# Reshaping an antibody Fv against a phage tail collar domain

An arginine on a surface loop is the landmark of this site on a phage tail collar domain-containing protein from Enterobacterales, and both chains of the starting antibody Fv met it. All the structures and binding verdicts here came from computation, and none from experiment.

Target: MRKEKSSCQSGRWGGIDNYPIGSPIPWPSTTPPPGYFVMAGQRFSCGSYPQLARAYPGCVLPDLRGVFIRGLDNDRGQDPGRTILSFQADQSNMTASYGGALHGHHRGMTYYYPGGQEVRPKNVAFNYIVKAG

Starting Fv: VH: QVQLLESGGGLVQPGRSLRLSCAASGFTVSKEDMHWVRQPPGKGLEWVSGSFGRSGSKVYADSVKGRFTISRDSAKNSLHLQMNSLRVEDTALYYCAKEDIVTLPQGSIPGGLAIWGQGTMVTVSS VL: AIRMTQSPSSLSASVGDRVTITCRASQSIGTILNWYQQKPGKAPNLLIYAASSLQSGVPSRFSGSGSGTDFTLTISSLQPEDFATYYCQQVYDDPYTFGGGTKVEIK

Co-folded model of the target and the binder:
């Protein structure tokens, strides 16, 4: 009887090997696998990484530290005027609530910003890595 | 004001060592792409080594690989070049330079060595 | 290593002349090429990056062109301060080699 093969070849991190060179990949460690870069705005040698250079012809990776990737608008109207790889700064809106209002000074409305520097969803930090070649 | 100032050059015998320093002001060395470029007297420019602040990568010309080591000192905001097993052909004026990254809507590109120091002279002679 | 060949190695010209300096790479480097000017006793000065982009503060009489293996630096009307040595540098692949230089002298 032939024993059940565990997928020894599939025991590699196969999902990473399936990604196109140049695609950002969420990685749950500060150390990328061999052959991968953390995407930190760094230049790389075009000649040493020609496939990566086809994705990023200036041979400088986007700096993805501390940011979210957002789908390009493509005339949908949700984020108009965007170009591929463009950076977008955060936008904080003033909120209105009541609480801490002083009697006689306000009609129960207080304007304040959120507790941090930006409004953001709950999140978990991964590195973004890229297969170099 | 952005400035680079090299030091540590001098006259040494073949086989000996020197350590060059490049003090930076007006920017943080640990975050930038920094290079050493040398020029033998009366000759052209030769790229020696690069240290890429964002990636941590270090690269060397074939003529110095294994003998020279580029490094950074964050506390002193300085770039260094440890030069071991010096040869007569290492005689040159050594420049420290900062490479720019230019951000364009379609991505970033290298912007060249925009800031140079004045150089420090290294002479290797018996 | 990518070899960079500049020509001519020197040239003589008069103020007002159009000067053309060429740089050839031993393999394609796209547009990942810089041009520098160096005067005697001074550090090099960046003129052009990315083959054709003019560095801030550089006079518009300087221009760069080319892609692949053949690149040109042009000075449209030579001025007295332009007598210097000019270098190309590829930054496509390490080691990031310079050309041999072109010395522009007064005629």
């Amino acid at each position: 009887m032939r024993k059940e093969k565990s997928s020894c070849q599939s025991g590699r991190w196969g999902g990473i090997d399936n990604y196109p060179i140049g695609s950002p990949i969420p990685w749950p460690s500060t150390t990328p696998p061999p052959g991968y870069f953390v995407m930190a705005g760094q230049r790389f040698s075009c000649g040493s990484y020609p496939q990566l250079a086809r994705a990023y012809p200036g041979c400088v990776l986007p700096d993805l530290r501390g940011v979210f990737i957002r789908g390009l608008d493509n005339d949908r109207g949700q984020d108009p005027g965007r170009t591929i790889l463009s950076f977008q700064a955060d936008q904080s809106n003033m909120t209105a609530s009541y609480g801490g209002a002083l009697h006689g000074h306000h009609r129960g409305m207080t304007y304040y910003y959120p507790g941090g520097q930006e409004v953001r969803p709950k999140n978990v930090a991964f590195n973004y890595i890229v297969k170099a070649g | 004001q952005v400035q680079l100032l090299e030091s540590g050059g001098g006259l040494v015998q073949p086989g000996r060592s020197l350590r060059l320093s490049c003090a930076a002001s007006g920017f943080t060395v640990s975050k930038e792409d920094m290079h050493w470029v040398r020029q033998p007297p009366g000759k052209g420019l030769e790229w020696v080594s690069g240290s890429f602040g964002r990636s941590g990568s270090k690269v060397y010309a074939d003529s110095v690989k294994g003998r020279f080591t580029i490094s950074r000192d964050s506390a002193k905001n300085s770039l260094h070049l440890q030069m071991n097993s010096l040869r007569v052909e290492d005689t040159a004026l050594y420049y420290c330079a900062k490479e720019d990254i230019v951000t364009l809507p379609q991505g970033s590109i290298p912007g060249g060595l925009a800031i140079w120091g004045q150089g420090t002279m290294v002479t290797v002679s018996s | 290593a990518i070899r960079m060949t500049q020509s001519p190695s020197s040239l003589s010209a008069s103020v007002g002349d159009r000067v053309t300096i060429t740089c050839r790479a031993s393999q394609s480097i796209g547009t990942i090429l810089n041009w520098y000017q160096q005067k005697p006793g001074k550090a090099p000065n960046l003129l052009i990056y990315a083959a054709s982009s003019l560095q801030s503060g550089v006079p518009s009489r300087f221009s760069g062109s080319g892609s692949g293996t053949d690149f040109t630096l042009t000075i449209s009307s030579l001025q007295p301060e332009d007598f210097a040595t000019y270098y190309c540098q590829q930054v496509y692949d390490d080691p990031y080699t310079f050309g041999g230089g072109t010395k522009v002298e007064i005629k």

HC and LC mark the antibody's heavy and light chains, each numbered sequentially. The arginine, target R43, lay against HC F52, HC P110 and LC Y96, formed a salt bridge with HC E99 and hydrogen-bonded to the LC V91 backbone. Nearby, CDR-L3 followed target S45 to S48, while CDR-H3 covered target G58 and V60.

## 1. HC R54F, HC S57E and LC Y96F

This triple mutant was predicted to bind better than the start. HC R54 had rested on target G41 and Q42, whereas the phenylalanine reached target V38, A40 and R65, plausibly a better home for a neutral ring. HC E57 grazed target F37 and Y49, where serine had made no lasting contact, and LC F96 stayed against target R43. LC D94 also gained hydrogen bonds to target S45. No swap could be credited alone, and all three were carried forward.

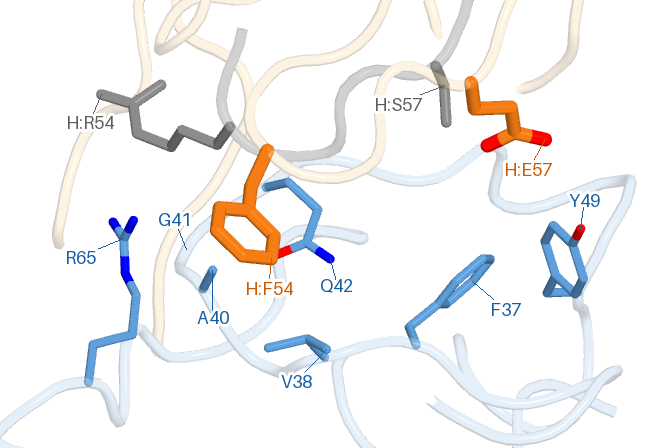
HC R54F and S57E near target F37, V38, A40, Q42, Y49 and R65, with old side chains gray, new ones orange and target residues blue. The close-ups each come from a single predicted structure, whose polar contacts are dashed; the text follows the consensus of the predictions, so the two can differ.

## 2. LC Y92W

The LC Y92W swap was expected to enhance affinity, and it was kept. Tryptophan preserved the main-chain hydrogen bonds to target C46 and G47, while its packing shifted from C46 and G47 to C46, A53 and C59. The broader indole probably covered this nonpolar patch more fully.

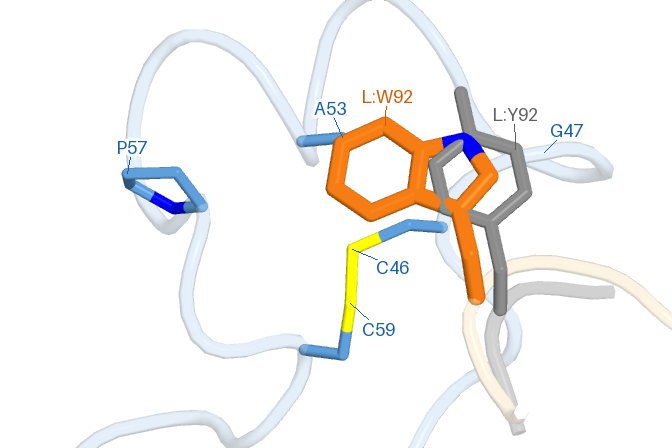
LC Y92W with target C46, G47, A53 and C59.

## 3. HC I109T, HC P110R and LC I32H

Together these swaps were computed to be strongly unfavorable. HC P110 had lain against target R43 and V60; arginine there put a positive charge beside R43, and the LC V91 hydrogen bond to R43 disappeared. LC H32 kept isoleucine's contacts with target G58 and C59 and added C46 and a hydrogen bond to the P57 backbone. HC 109 only skimmed the target, before and after. Charge repulsion seemed the likeliest cause.

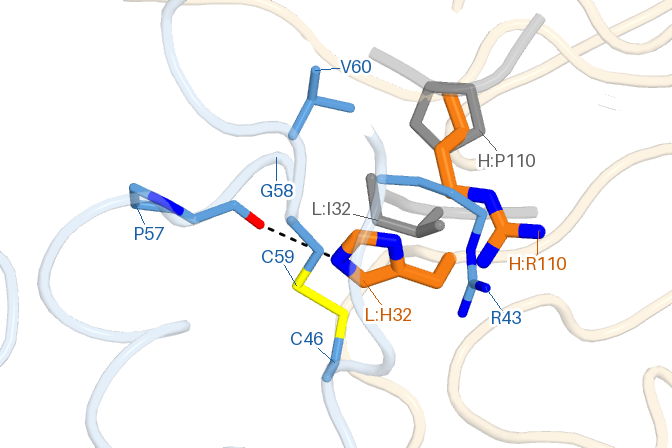
LC I32H and HC P110R with target R43, C46, P57, G58, C59 and V60.

## 4. HC F52K

HC F52K gave a poorer predicted binder than the best design so far. The ring had leaned on target R43, but lysine merely brushed R43, F44 and S45, and HC D33 lost its own contact with R43. A flexible cation was presumably an awkward neighbor for the arginine.

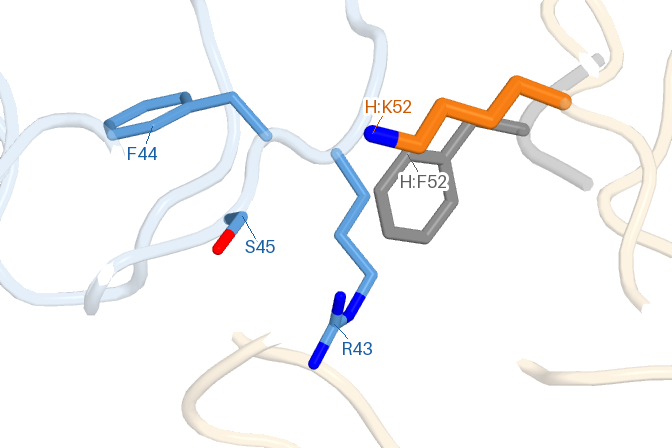
HC F52K beside target R43, F44 and S45.

## 5. HC F52E and LC D93S

This pair was predicted to bind far worse, and the Fv could not be placed reliably. Besides removing the ring from target R43, it took away LC D93, which had formed a salt bridge with target K5 and hydrogen bonds with S45 and S48. Offering R43 another acid did not evidently compensate.

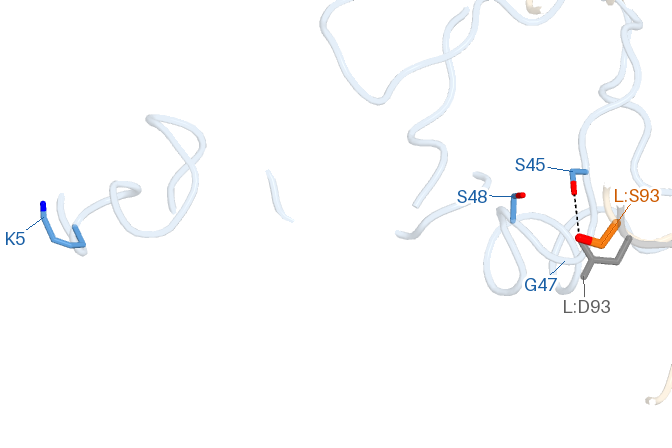
LC D93S with target K5, S45, G47 and S48.

## 6. LC V91T, D93P and F96N

Three swaps in CDR-L3 were expected to reduce affinity sharply, leaving no dependable model of the complex. Proline could not reproduce the polar contacts of LC D93 and may have distorted the loop whose backbone, at LC 91, bound target R43. Asparagine also removed the LC F96 ring from that arginine.

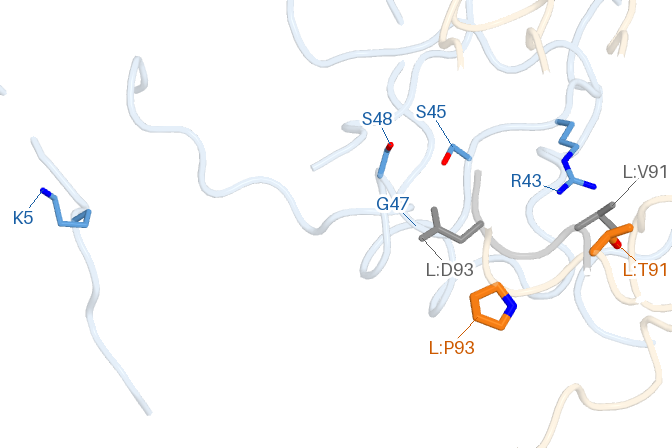
LC D93P and V91T with target K5, R43, S45, G47 and S48.

## 7. HC S108E

On its own, HC S108E was predicted to be very damaging. Glutamate touched target V60 just as serine had, but HC P110 lost contact with target R43, and HC F54 with target Q42. A long, charged side chain may have sat badly against valine and nudged the interface, though the contacts only partly explained so large a drop.

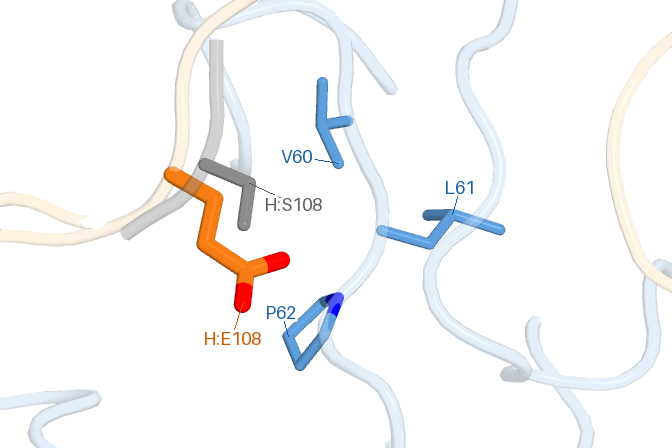
HC S108E beside target V60, L61 and P62.

## 8. HC F54Y, LC I32E and LC W92L

The mutant was a much poorer predicted binder, with an uncertain binding mode. LC I32 and W92 had both touched target C59, so this nonpolar patch was offered a charge and a smaller side chain at once. Any effect of the hydroxyl added at HC 54 could not be separated.

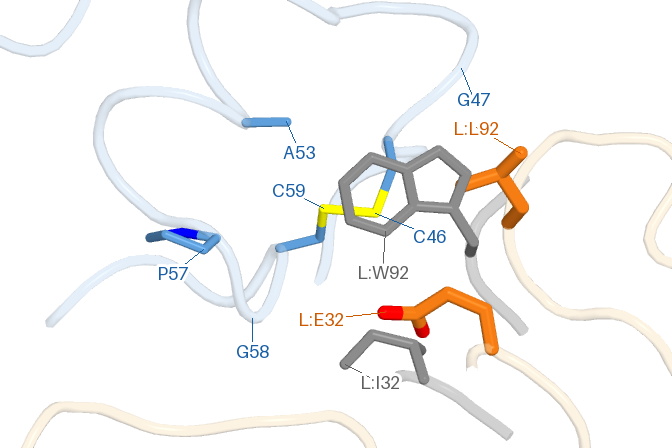
LC W92L and I32E with target C46, G47, A53, G58 and C59.

## 9. HC S108R and LC F96L

Predicted binding was far worse with this pair, and no trustworthy arrangement emerged. Arginine, like glutamate earlier, replaced the small serine facing target V60 with bulk and charge. Leucine, however, also removed a flat ring from target R43, so either swap could have been responsible.

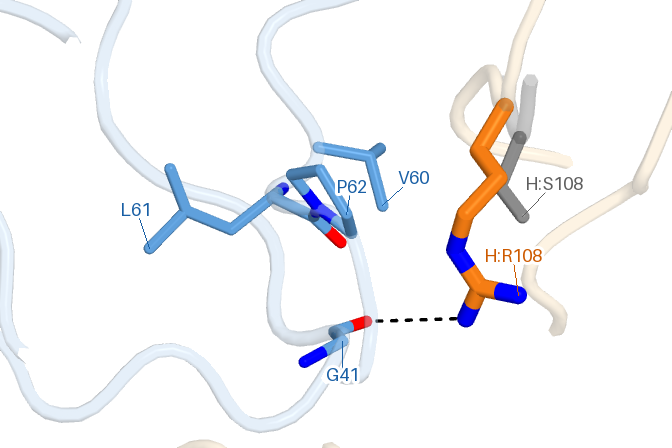
HC S108R near target G41, V60, L61 and P62.

## 10. HC F52H and F54L

Replacing both CDR-H2 phenylalanines was computed to be highly unfavorable, and the docking became unreliable. HC F52 had contacted target R43, and HC F54 target V38, A40 and Q42. A more polar ring and a smaller aliphatic side chain may have offered too little nonpolar surface.

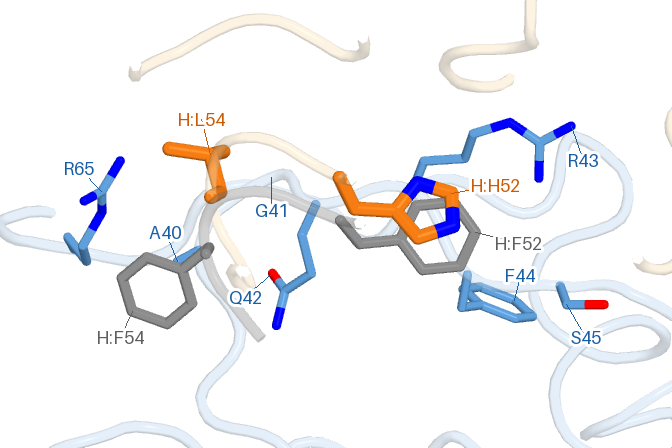
HC F54L and F52H with target A40, Q42, R43, F44 and R65.

## 11. LC D93Q and F96W

These swaps were expected to reduce affinity greatly. LC Q93 still touched target G47, but lost aspartate's salt bridge to K5 and hydrogen bonds to S45 and S48. LC W96 stayed on target R43 and extended to S45. The missing polar network suggested that the short carboxylate mattered, although tryptophan may have contributed to the decline.

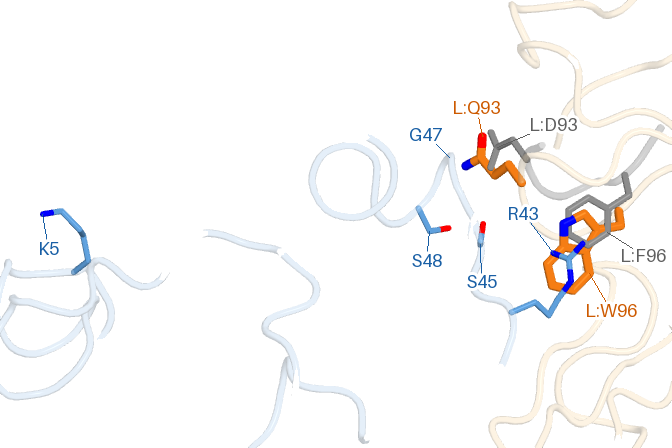
LC D93Q and F96W with target K5, R43, S45, G47 and S48.

## 12. HC I101T, HC S108E and LC D93Y

This combination was predicted to bind much worse, and its position on the target was unresolved. It repeated HC S108E, already computed to be damaging alone. It also removed the LC D93 carboxylate and put a smaller, polar residue where HC I101 had spanned target R43 and V60.

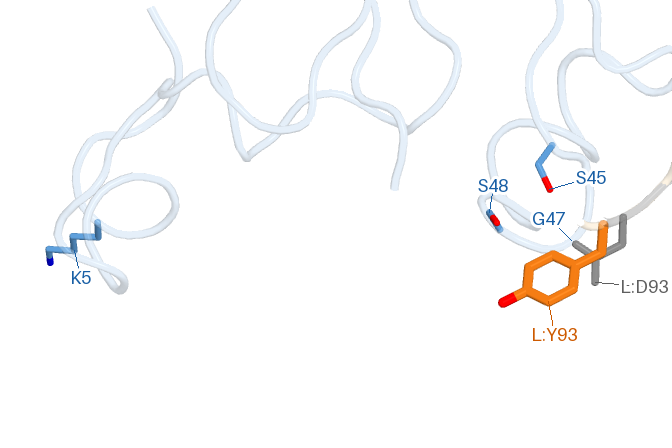
LC D93Y with target K5, S45, G47 and S48.

## 13. HC D33Y and F52N

Severe damage to binding was predicted for this mutant, which yielded no credible complex. Both original residues had bordered target R43. Losing an acid and a nonpolar ring together probably disrupted the arginine's surroundings.

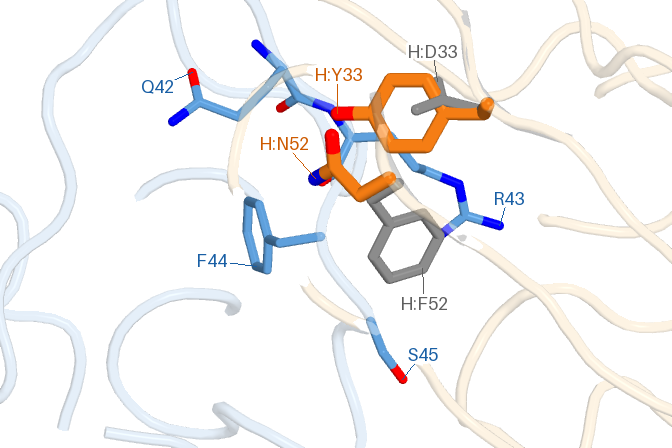
HC F52N and D33Y, laid onto the earlier design's pose, with target Q42, R43, F44 and S45.

## 14. HC E57L and LC V91I

The double swap made a far poorer predicted binder. In the best design so far, HC E57 formed a salt bridge with target R2 and a hydrogen bond with Y49; leucine could make neither and only grazed Y49. LC D94 lost its salt bridge to R2 as well. Since LC I91 retained the backbone bond to target R43, the missing acid was the more likely explanation.

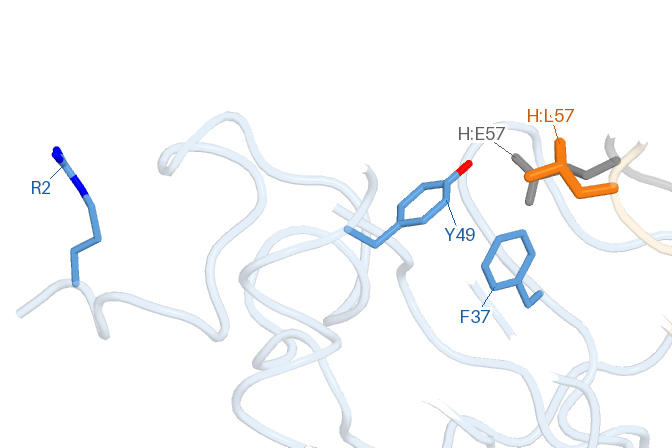
HC E57L with target R2, F37 and Y49.

## 15. HC F52L and G53S

This pair was predicted to be advantageous, and the mutant became the best design so far. HC L52 touched target R43 more lightly than phenylalanine had. But HC S53, where glycine had made no steady contact, met target Q42 and hydrogen-bonded to the R43 backbone. HC F54 moved from target V38 and A40 onto F37 and F44, gaining a main-chain hydrogen bond with R43. A ring at HC 52 was thus dispensable in this setting, perhaps because the two swaps let CDR-H2 settle against the target backbone.

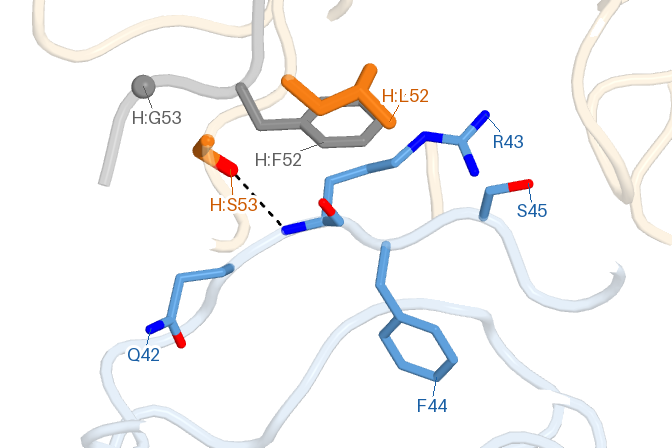
HC F52L and G53S with target Q42, R43, F44 and S45.

## 16. HC I109T and L113M

These CDR-H3 swaps were computed to be favorable and were retained. HC T109 kept isoleucine's contact with target G58 and added a hydrogen bond to its backbone. HC 113 had no persistent target contact as either residue, so any effect was presumably indirect. The new bond was a plausible source of the gain, and suggested that I109T had not been the problem in mutant 3, where it accompanied other swaps and made no such bond.

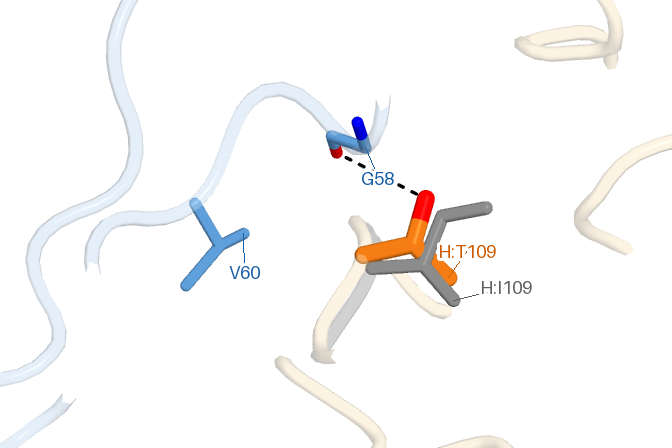
HC I109T with target G58 and V60.

## What the target wants

Mutant 16 was the best overall, with a confidently modelled interface and far better predicted binding than the start. It carried HC F52L, G53S, R54F, S57E, I109T and L113M, with LC Y92W and Y96F.

Final Fv: VH: QVQLLESGGGLVQPGRSLRLSCAASGFTVSKEDMHWVRQPPGKGLEWVSGSLSFSGEKVYADSVKGRFTISRDSAKNSLHLQMNSLRVEDTALYYCAKEDIVTLPQGSTPGGMAIWGQGTMVTVSS VL: AIRMTQSPSSLSASVGDRVTITCRASQSIGTILNWYQQKPGKAPNLLIYAASSLQSGVPSRFSGSGSGTDFTLTISSLQPEDFATYYCQQVWDDPFTFGGGTKVEIK

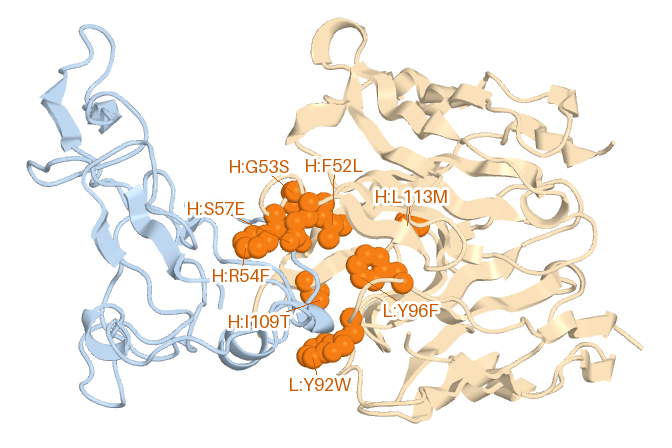
The final complex, with the target pale blue, the binder pale orange and side chains that differ from the start as orange spheres.

The predictions favored enclosing target R43 with acids (HC D33 and E99) and nonpolar side chains (HC I101, HC P110 and LC F96), with hydrogen bonds from HC S53, HC F54 and LC V91. They favored large rings on the flanking patches: HC F54 against target F37, F44, Y49 and L61, and LC W92 against target C46, A53 and C59.

The polar edge suited carboxylates, with HC E57 at target R2 and Y49, LC D93 at target S45 and S48, and LC D94 at those serines and R2. Small hydroxyl-bearing residues suited HC 108 and 109, beside target V60 and G58.

The predictions argued against positive charge near target R43, long charged side chains at HC 108, and giving up the acids at HC 57 or LC 93. Only LC Y92W, HC F52K and HC S108E were tried singly, so the other preferences remained inferences from combined swaps and modelled contacts.